Substitutions in a Nanobody Against a PAAR Domain-Containing Protein

The target is a PAAR domain-containing protein from Enterobacterales, and the binder is a nanobody.

Target sequence: MSQSFIVLGDTTTHGGTICEGEPLLSIDGAAAVLTGHRFDCPKCGVEAMLIGTSPVSVLGRSRVLEGDEATCGAIALHYGSAVSESFYK

Starting nanobody, the first parent: DVQLVESGGGSVQAGGSLRLSCAASGRTSSIDIMAWFRQAPGKEREFVVAILLSGGESSYADSVKGRFTISVDNAKDTVYLQMNSLKPEDTAVYYCAAFHINLYAYGTDRYWGLGTQVTVSS

Predicted structure:
């Protein structure tokens, strides 16, 4: 069960960029994403919440793993996965 | 198992208000997020709002921001949706949902209520 933790700047299967994270857990410049952190989902037109399933928690909220979902059904993807071939300016 | 029971639906004129309730029971200890979805006839079910039970943070669909407010009572097993300034396009069946974290499978189970009808007449 080796899954990457999701950090600030990661994306989802619906697109968008996860721009909310926990600044107090910012090691190497990447803030952790926890259950309840949000992103604007361009596919669904909503602000959705990430749902973390990691047994590792910060401030009582589970960390989000790659493969975890958001409330809108998007699946979180760690930066550099094969699904991130499309880059834009 | 989690059971969700919605109440408070009904008919109102445009500009009116309704308050929906959703009571959760059963295995509620690992529910982190509760949400409302809605489905109008001939459309796919769409997300309306979610709330993080531990901290009360909420996120709304753009179409309802400023008009709808989600809240949680002290027990954290019941959520409310205050719907103000209702419009005919808000007409739908409203479903309560709960996201139950399954740590052993590294996934989430979603539980749905049976829904409550909201009808807004112009």
């Amino acid at each position: 069960m080796s899954q990457s933790f999701i950090v600030l700047g990661d994306t989802t299967t619906h697109g968008g960029t996860i721009c909310e994270g926990e600044p107090l857990l910012s090691i190497d410049g990447a803030a952790a994403v926890l259950t309840g952190h949000r992103f604007d989902c361009p596919k669904c037109g909503v602000e959705a919440m990430l749902i973390g399933t990691s047994p590792v928690s910060v401030l009582g909220r589970s960390r989000v793993l790659e493969g975890d979902e958001a409330t809108c059904g998007a699946i979180a993807l760690h930066y550099g996965s094969a699904v991130s071939e499309s880059f834009y300016k | 198992d989690v059971q969700l029971v919605e109440s408070g639906g009904g008919s109102v004129q445009a500009g009116g208000s309704l308050r929906l309730s959703c009571a959760a029971s059963g295995r509620t200890s690992s529910i982190d997020i509760m949400a409302w979805f809605r489905q109008a006839p001939g459309k796919e079910r769409e997300f309306v709002v979610a709330i993080l039970l531990s901290g009360g943070e909420s996120s709304y669909a753009d179409s309802v921001k400023g008009r709808f407010t989600i809240s949680v009572d002290n027990a954290k097993d019941t959520v409310y949706l205050q719907m103000n300034s209702l419009k005919p396009e808000d007409t739908a069946v409203y479903y309560c949902a709960a996201f139950h974290i399954n740590l052993y499978a590294y996934g989430t189970d979603r539980y749905w209520g049976l829904g409550t009808q909201v009808t807004v007449s112009s």

Every structure and every binding outcome described here is computed; none has been measured in a laboratory.

1. In terms of binding, is the variant carrying E57Y and S59A in CDR2 and L103Y in CDR3 an improvement or a regression over the parent? Neither; it is predicted to perform on par, and the parent stays. In the parent, Glu57 forms a salt bridge with the target's Arg61, Ser59 packs against Arg38, Glu47 and Met49, and Leu103 only grazes Thr53 and Ser54. Tyr57 replaces the salt bridge with a hydrogen bond and packing on Arg61. Ala59 keeps its neighbors and adds Ala48, while Tyr103 reaches Thr53, Ser54, Pro55 and Ser62, with a hydrogen bond to Ser62. Elsewhere, Ile33 and Phe99 lose contact with Thr71, and Leu52 loses Gly36. The gains and losses may offset each other, but the trial cannot separate the three substitutions.

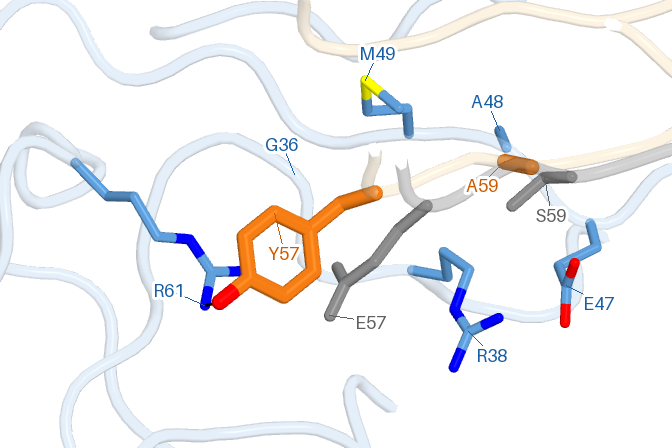
Close-up of E57Y and S59A, with the old side chains in gray, the new ones in orange and target residues, including Arg38, Glu47, Met49 and Arg61, in blue. In every panel, a dashed line is a polar contact in that particular model; the text follows the consensus of the predictions, so the two can differ.

2. Say whether S59K, in CDR2, hurts or helps the binder's binding to the target. It hurts, and the predicted loss is large, so the parent stays. Ser59 is a small residue packed against the target's Arg38, Glu47 and Met49. With Lys59 the prediction no longer settles on a reliable complex, so there are no new contacts to compare. A likely reason is size: lysine is much longer than serine, and the space here appears limited. Its positive charge also arrives close to Arg38, although Glu47 is nearby too.

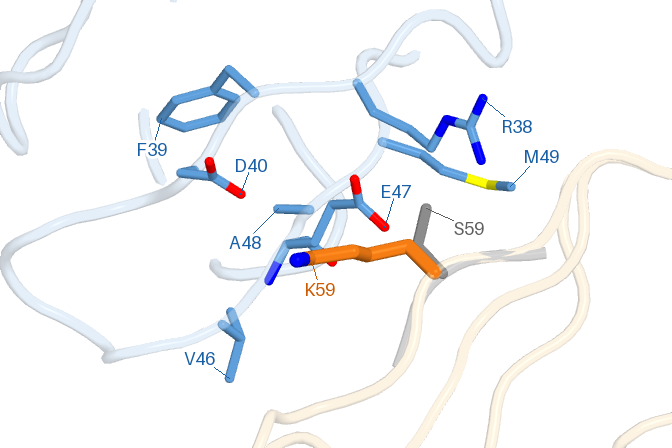
Close-up of S59K, laid onto the earlier design's pose, with the target's Arg38, Glu47 and Met49 among the residues drawn.

3. Indicate whether G107P, in CDR3, raises, lowers or preserves binding to the target. It lowers it, by a large predicted margin, and the parent is kept. Gly107 makes only marginal contact with the target's Thr53, so little direct contact is at stake. The variant has no dependable predicted pose. Glycine is the most flexible residue and proline among the most rigid, so the likely damage is to the shape of the loop rather than to a contact.

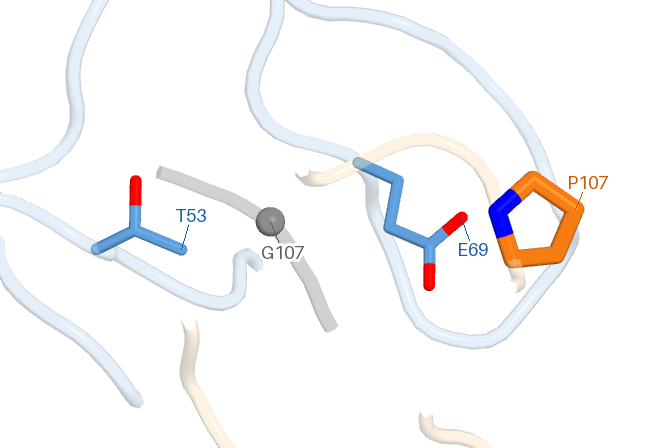
Close-up of G107P, laid onto the earlier design's pose, with the target's Thr53 and Glu69.

4. Is the combination of Y106I, G107S and R110N, all in CDR3, an upgrade? No, a downgrade, and a large one by prediction; the parent is unchanged. Tyr106 packs on the target's Pro55 and Leu65, Gly107 lies at the edge of Thr53, and Arg110 forms a salt bridge with Glu69. The substitutions remove an aromatic ring, a flexible glycine and a positive charge together. No trustworthy bound arrangement emerges, and nothing here shows which of the three changes is responsible.

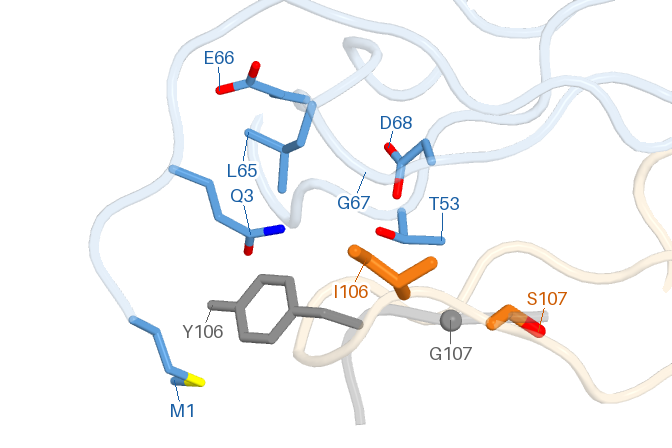
Close-up of Y106I and G107S, laid onto the earlier design's pose, with the target's Gln3, Thr53 and Leu65 among the residues drawn.

5. In terms of binding, is the L52F variant an improvement or a regression over the parent? A regression, predicted to be large, so the parent stays. Leu52, in CDR2, touches four target residues: Thr35, Gly36, Met49 and Arg61. Phe52 is also hydrophobic, yet the predicted complex is no longer reliable. Because greasiness is retained, the likelier problem is the bulk of the aromatic ring in a spot already surrounded by target residues.

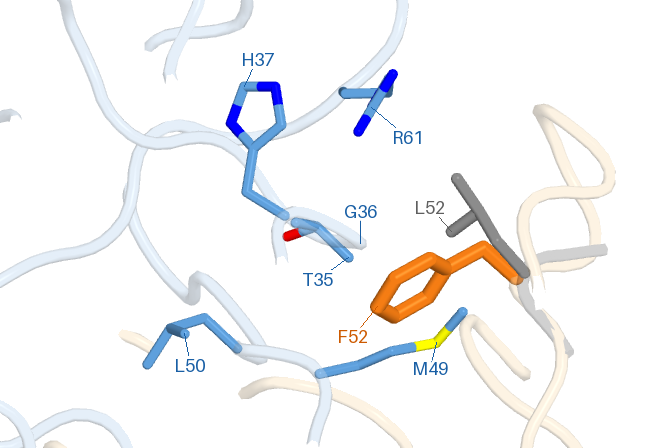
Close-up of L52F, laid onto the earlier design's pose, with the target's Thr35, Gly36, Met49 and Arg61 among the residues drawn.

6. Say whether R110Y, in CDR3, hurts or helps the binder's binding to the target. It hurts, according to the prediction, and the parent is retained. Arg110 forms a salt bridge with the target's Glu69. Tyr110 stays in touch with Glu69 through a hydrogen bond and packing, but it carries no positive charge to pair with the acid. That lost charge pairing may explain part of the decline. Contacts also thin out in CDR2, where Leu52 no longer packs on Met49 and Ser59 no longer packs on Glu47.

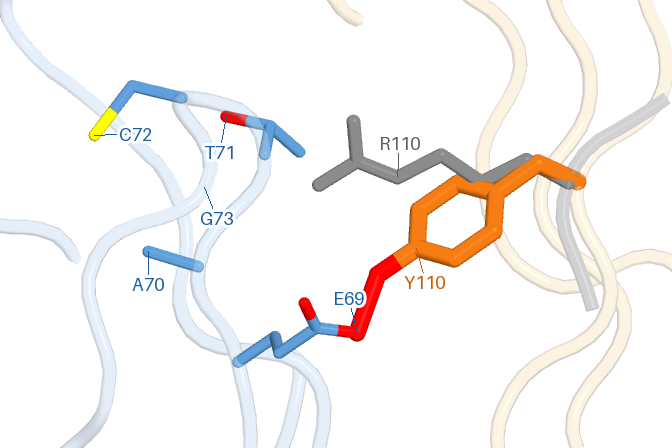
Close-up of R110Y, with the target's Glu69, Thr71 and Cys72 among the residues drawn.

7. Indicate whether T108S, in CDR3, raises, lowers or preserves binding to the target. It lowers it, with a large predicted loss, and the parent stays. Thr108 sits at the margin of the interface, lightly touching the target's Ile51, Thr53 and Glu69. Serine differs only by lacking a methyl group, yet the prediction gives no firm pose. Such slight contacts do not explain so large an effect.

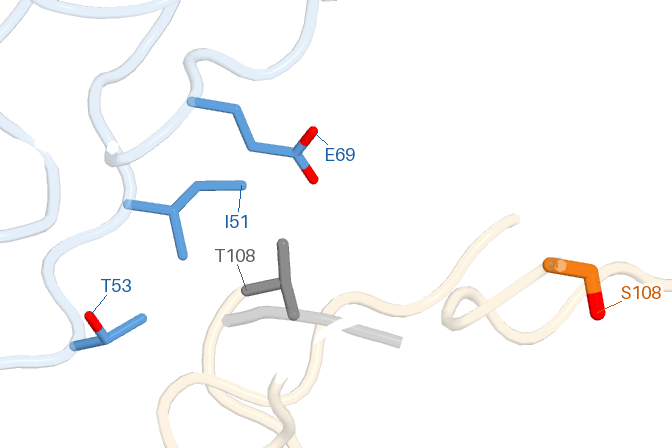
Close-up of T108S, laid onto the earlier design's pose, with the target's Ile51, Thr53 and Glu69.

8. Is L103P, in CDR3, an upgrade? No, a downgrade, again large by prediction, and the parent does not change. Leu103 has only light contact with the target's Thr53 and Ser54. Once Pro103 is in place, the bound structure cannot be predicted with confidence. As proline restricts the backbone, a disturbed loop is a more plausible cause than the loss of leucine's few contacts.

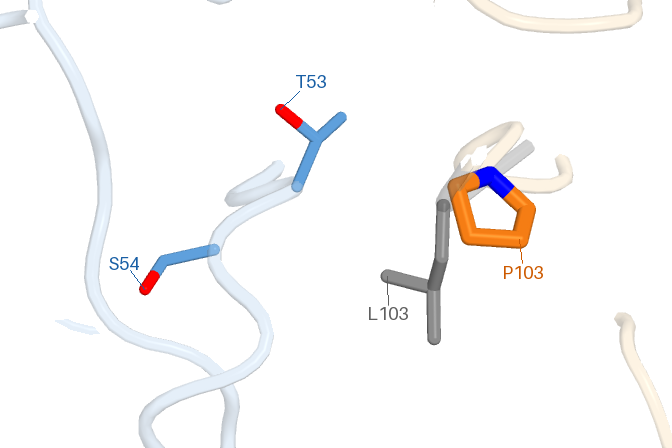
Close-up of L103P, laid onto the earlier design's pose, with the target's Thr53 and Ser54.

9. In terms of binding, is the E57I variant an improvement or a regression over the parent? An improvement, by prediction, and E57I is carried forward into a new parent. Glu57, in CDR2, forms a salt bridge with the target's Arg61. Ile57 gives that up and packs on Arg38 instead. Nearby, Ala50 gains Met49, Asp62 gains Val46 and Ile101 gains Thr35, while Ile33 and Phe99 lose Thr71 and Leu52 loses Gly36. The inference is that hydrophobic packing at this position can be worth more than the charge pair.

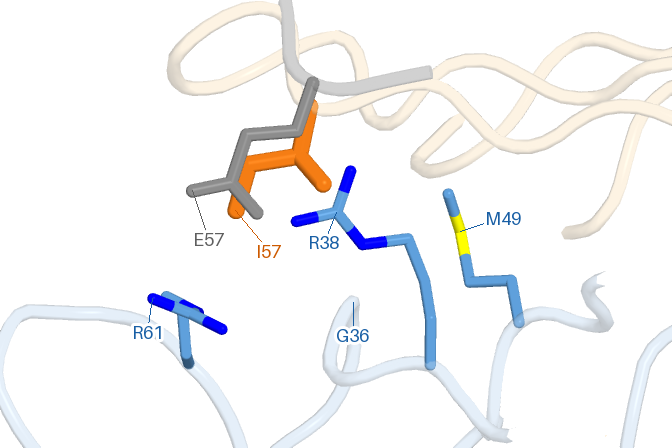
Close-up of E57I, with the target's Gly36, Arg38, Met49 and Arg61.

10. Say whether S59L, in CDR2, hurts or helps the binder's binding to the target. It hurts, with a large predicted loss, so the parent with Ile57 stays. Ser59 still packs on the target's Arg38, Glu47 and Met49. Leu59 leaves the prediction without a convincing complex. Leucine is uncharged, so charge cannot be the common fault of the leucine and lysine variants; both are, however, much larger than serine, which again points to limited room.

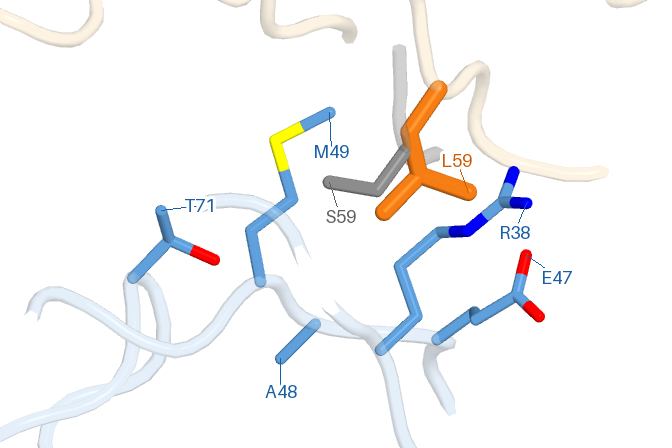
Close-up of S59L, with the target's Arg38, Glu47, Met49 and Thr71 among the residues drawn.

11. Indicate whether L52M, in CDR2, raises, lowers or preserves binding to the target. It lowers it, the prediction says, and the parent is kept. Leu52 now packs on the target's Thr35, Met49 and Arg61, and Met52 packs on the same three. The contacts therefore do not account for the decline. Methionine's longer, more flexible side chain may simply settle less well here.

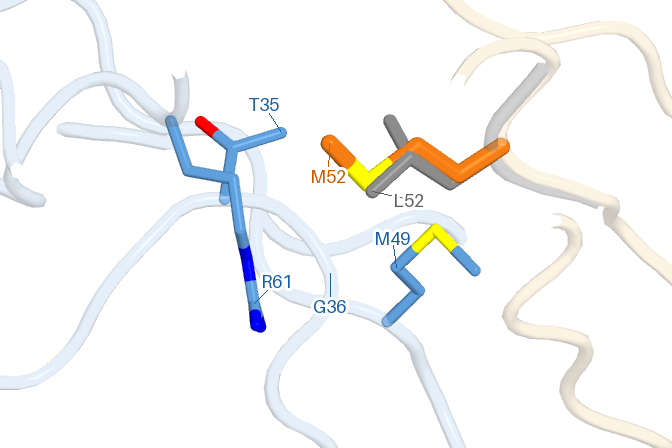
Close-up of L52M, with the target's Thr35, Gly36, Met49 and Arg61.

12. Is L103T, in CDR3, an upgrade? Yes, an upgrade, by prediction, and Thr103 joins Ile57 in the new parent. Leu103 packs on the target's Thr53 and Pro55 in the previous parent. Thr103, though smaller, packs on Thr53, Ser54 and Pro55. A compact, partly polar side chain probably suits this stretch of the target, where two of the three neighbors are themselves small and polar.

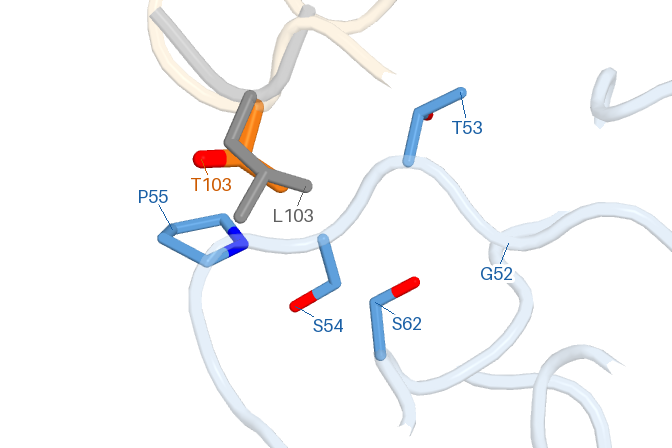
Close-up of L103T, with the target's Thr53, Ser54, Pro55 and Ser62 among the residues drawn.

13. In terms of binding, is the L52R variant an improvement or a regression over the parent? A regression, and a large one by prediction; the parent stays. Leu52, in CDR2, packs on the target's Thr35, Met49 and Arg61. Arg52 yields no pose that can be relied on. It is bulkier than leucine and brings a positive charge to a site beside the target's own Arg61, so both crowding and repulsion are plausible.

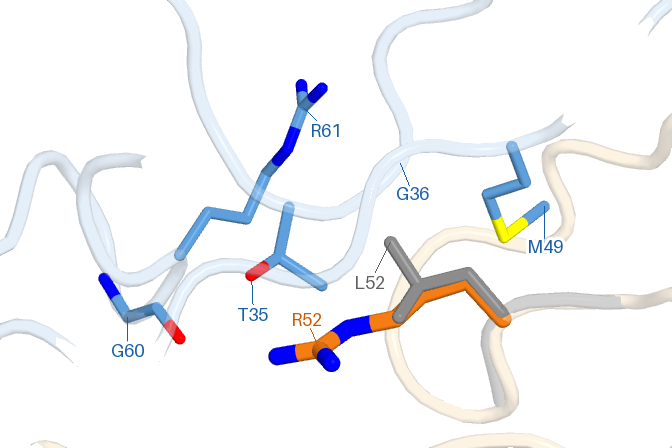
Close-up of L52R, laid onto the earlier design's pose, with the target's Thr35, Met49 and Arg61 among the residues drawn.

14. Say whether Y106S, in CDR3, hurts or helps the binder's binding to the target. It hurts, as predicted, and the parent is unchanged. Tyr106 packs on the target's Pro55 and Leu65. Ser106 loses both and merely brushes Thr53, although Ile101 gains packing on Thr53. Serine is probably too small to replace the broad hydrophobic contact that the tyrosine ring provides.

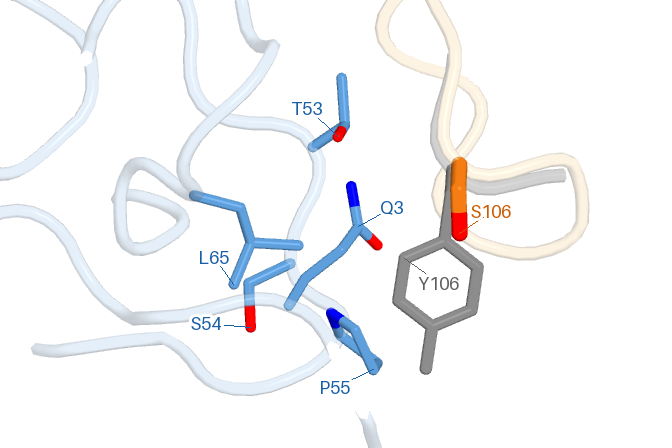
Close-up of Y106S, with the target's Thr53, Pro55 and Leu65 among the residues drawn.

15. Indicate whether T103S, in CDR3, raises, lowers or preserves binding to the target. It preserves it, by prediction, and the parent keeps Thr103. Thr103 packs on the target's Thr53, Ser54 and Pro55. The side chain of Ser103 instead hydrogen-bonds to the backbone of Thr53 and Ser54 and still packs on Pro55. The added hydrogen bonding may balance the packing lost with threonine's methyl group.

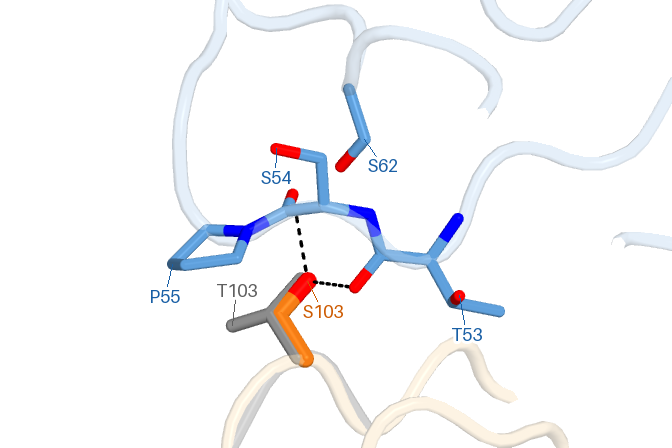
Close-up of T103S, with the target's Thr53, Ser54, Pro55 and Ser62.

16. Is the combination of F99Y, G107K and T108S, all in CDR3, an upgrade? Yes, an upgrade, by prediction, and all three substitutions enter the parent. Phe99 packs on the target's Ile51; Tyr99 packs on Ile51 and Thr71. Lys107 touches Thr53 as lightly as Gly107 does, and Ser108 remains at the margin, near Ile51, Thr53 and Glu69. Arg110 loses its salt bridge with Glu69, yet the prediction still favors the variant. The extra packing by Tyr99 may contribute, but the three changes are not tested separately. T108S fares badly alone in the first parent, so its effect may depend on the surrounding sequence.

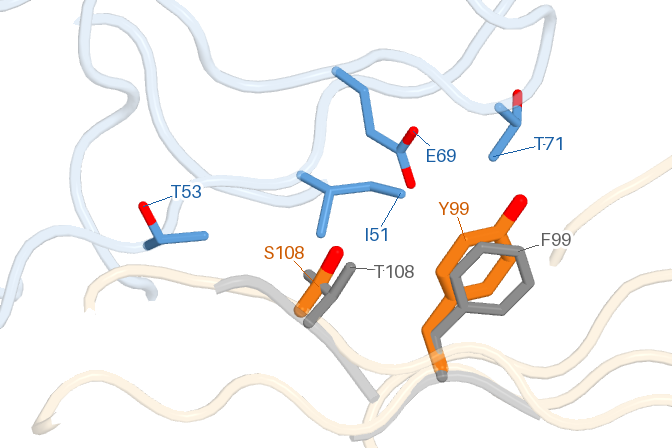
Close-up of F99Y and T108S, with the target's Ile51, Thr53, Glu69 and Thr71.

This last parent is the best design overall. It differs from the starting nanobody by E57I, F99Y, L103T, G107K and T108S, and its predicted binding is far better.

Final nanobody: DVQLVESGGGSVQAGGSLRLSCAASGRTSSIDIMAWFRQAPGKEREFVVAILLSGGISSYADSVKGRFTISVDNAKDTVYLQMNSLKPEDTAVYYCAAYHINTYAYKSDRYWGLGTQVTVSS

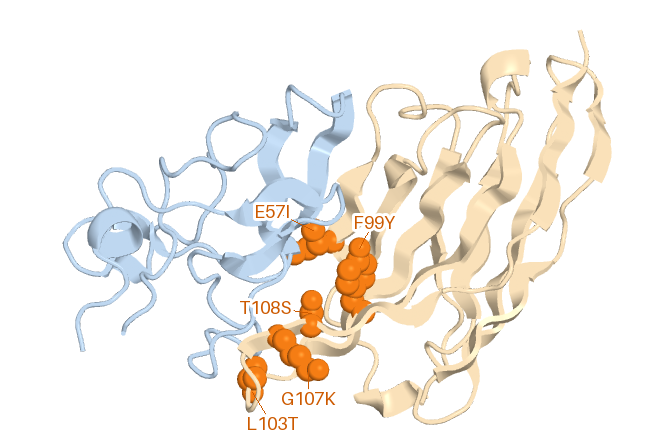
The whole final complex, with the target in pale blue, the binder in pale orange and the side chains that differ from the start as orange spheres.

What does this target want from a binder? In CDR2, the predictions favor leucine at position 52, against the target's Thr35, Met49 and Arg61; phenylalanine, methionine and arginine all do worse. Position 59 calls for a small residue. Serine serves well beside Arg38 and Glu47, alanine is tolerated within a combination, and lysine and leucine should be avoided. At position 57, isoleucine packing on Arg38 is preferred to glutamate paired with Arg61.

In CDR3, position 103 favors a small, partly polar residue near Ser54 and Pro55: threonine improves on leucine, and serine matches threonine. Proline should be avoided there and at position 107. Tyrosine at position 106 is worth keeping for its packing on Pro55 and Leu65. An aromatic residue at position 99 sits against Ile51, but the benefit of tyrosine over phenylalanine is not isolated.

Position 110 is less settled. Replacing arginine with tyrosine lowers predicted binding, yet the final design does well without the salt bridge to Glu69. The value of Lys107 and Ser108 is likewise known only in combination. The safest reading is to keep the CDR2 packing compact, preserve Tyr106, and retest CDR3 changes whenever their surroundings change.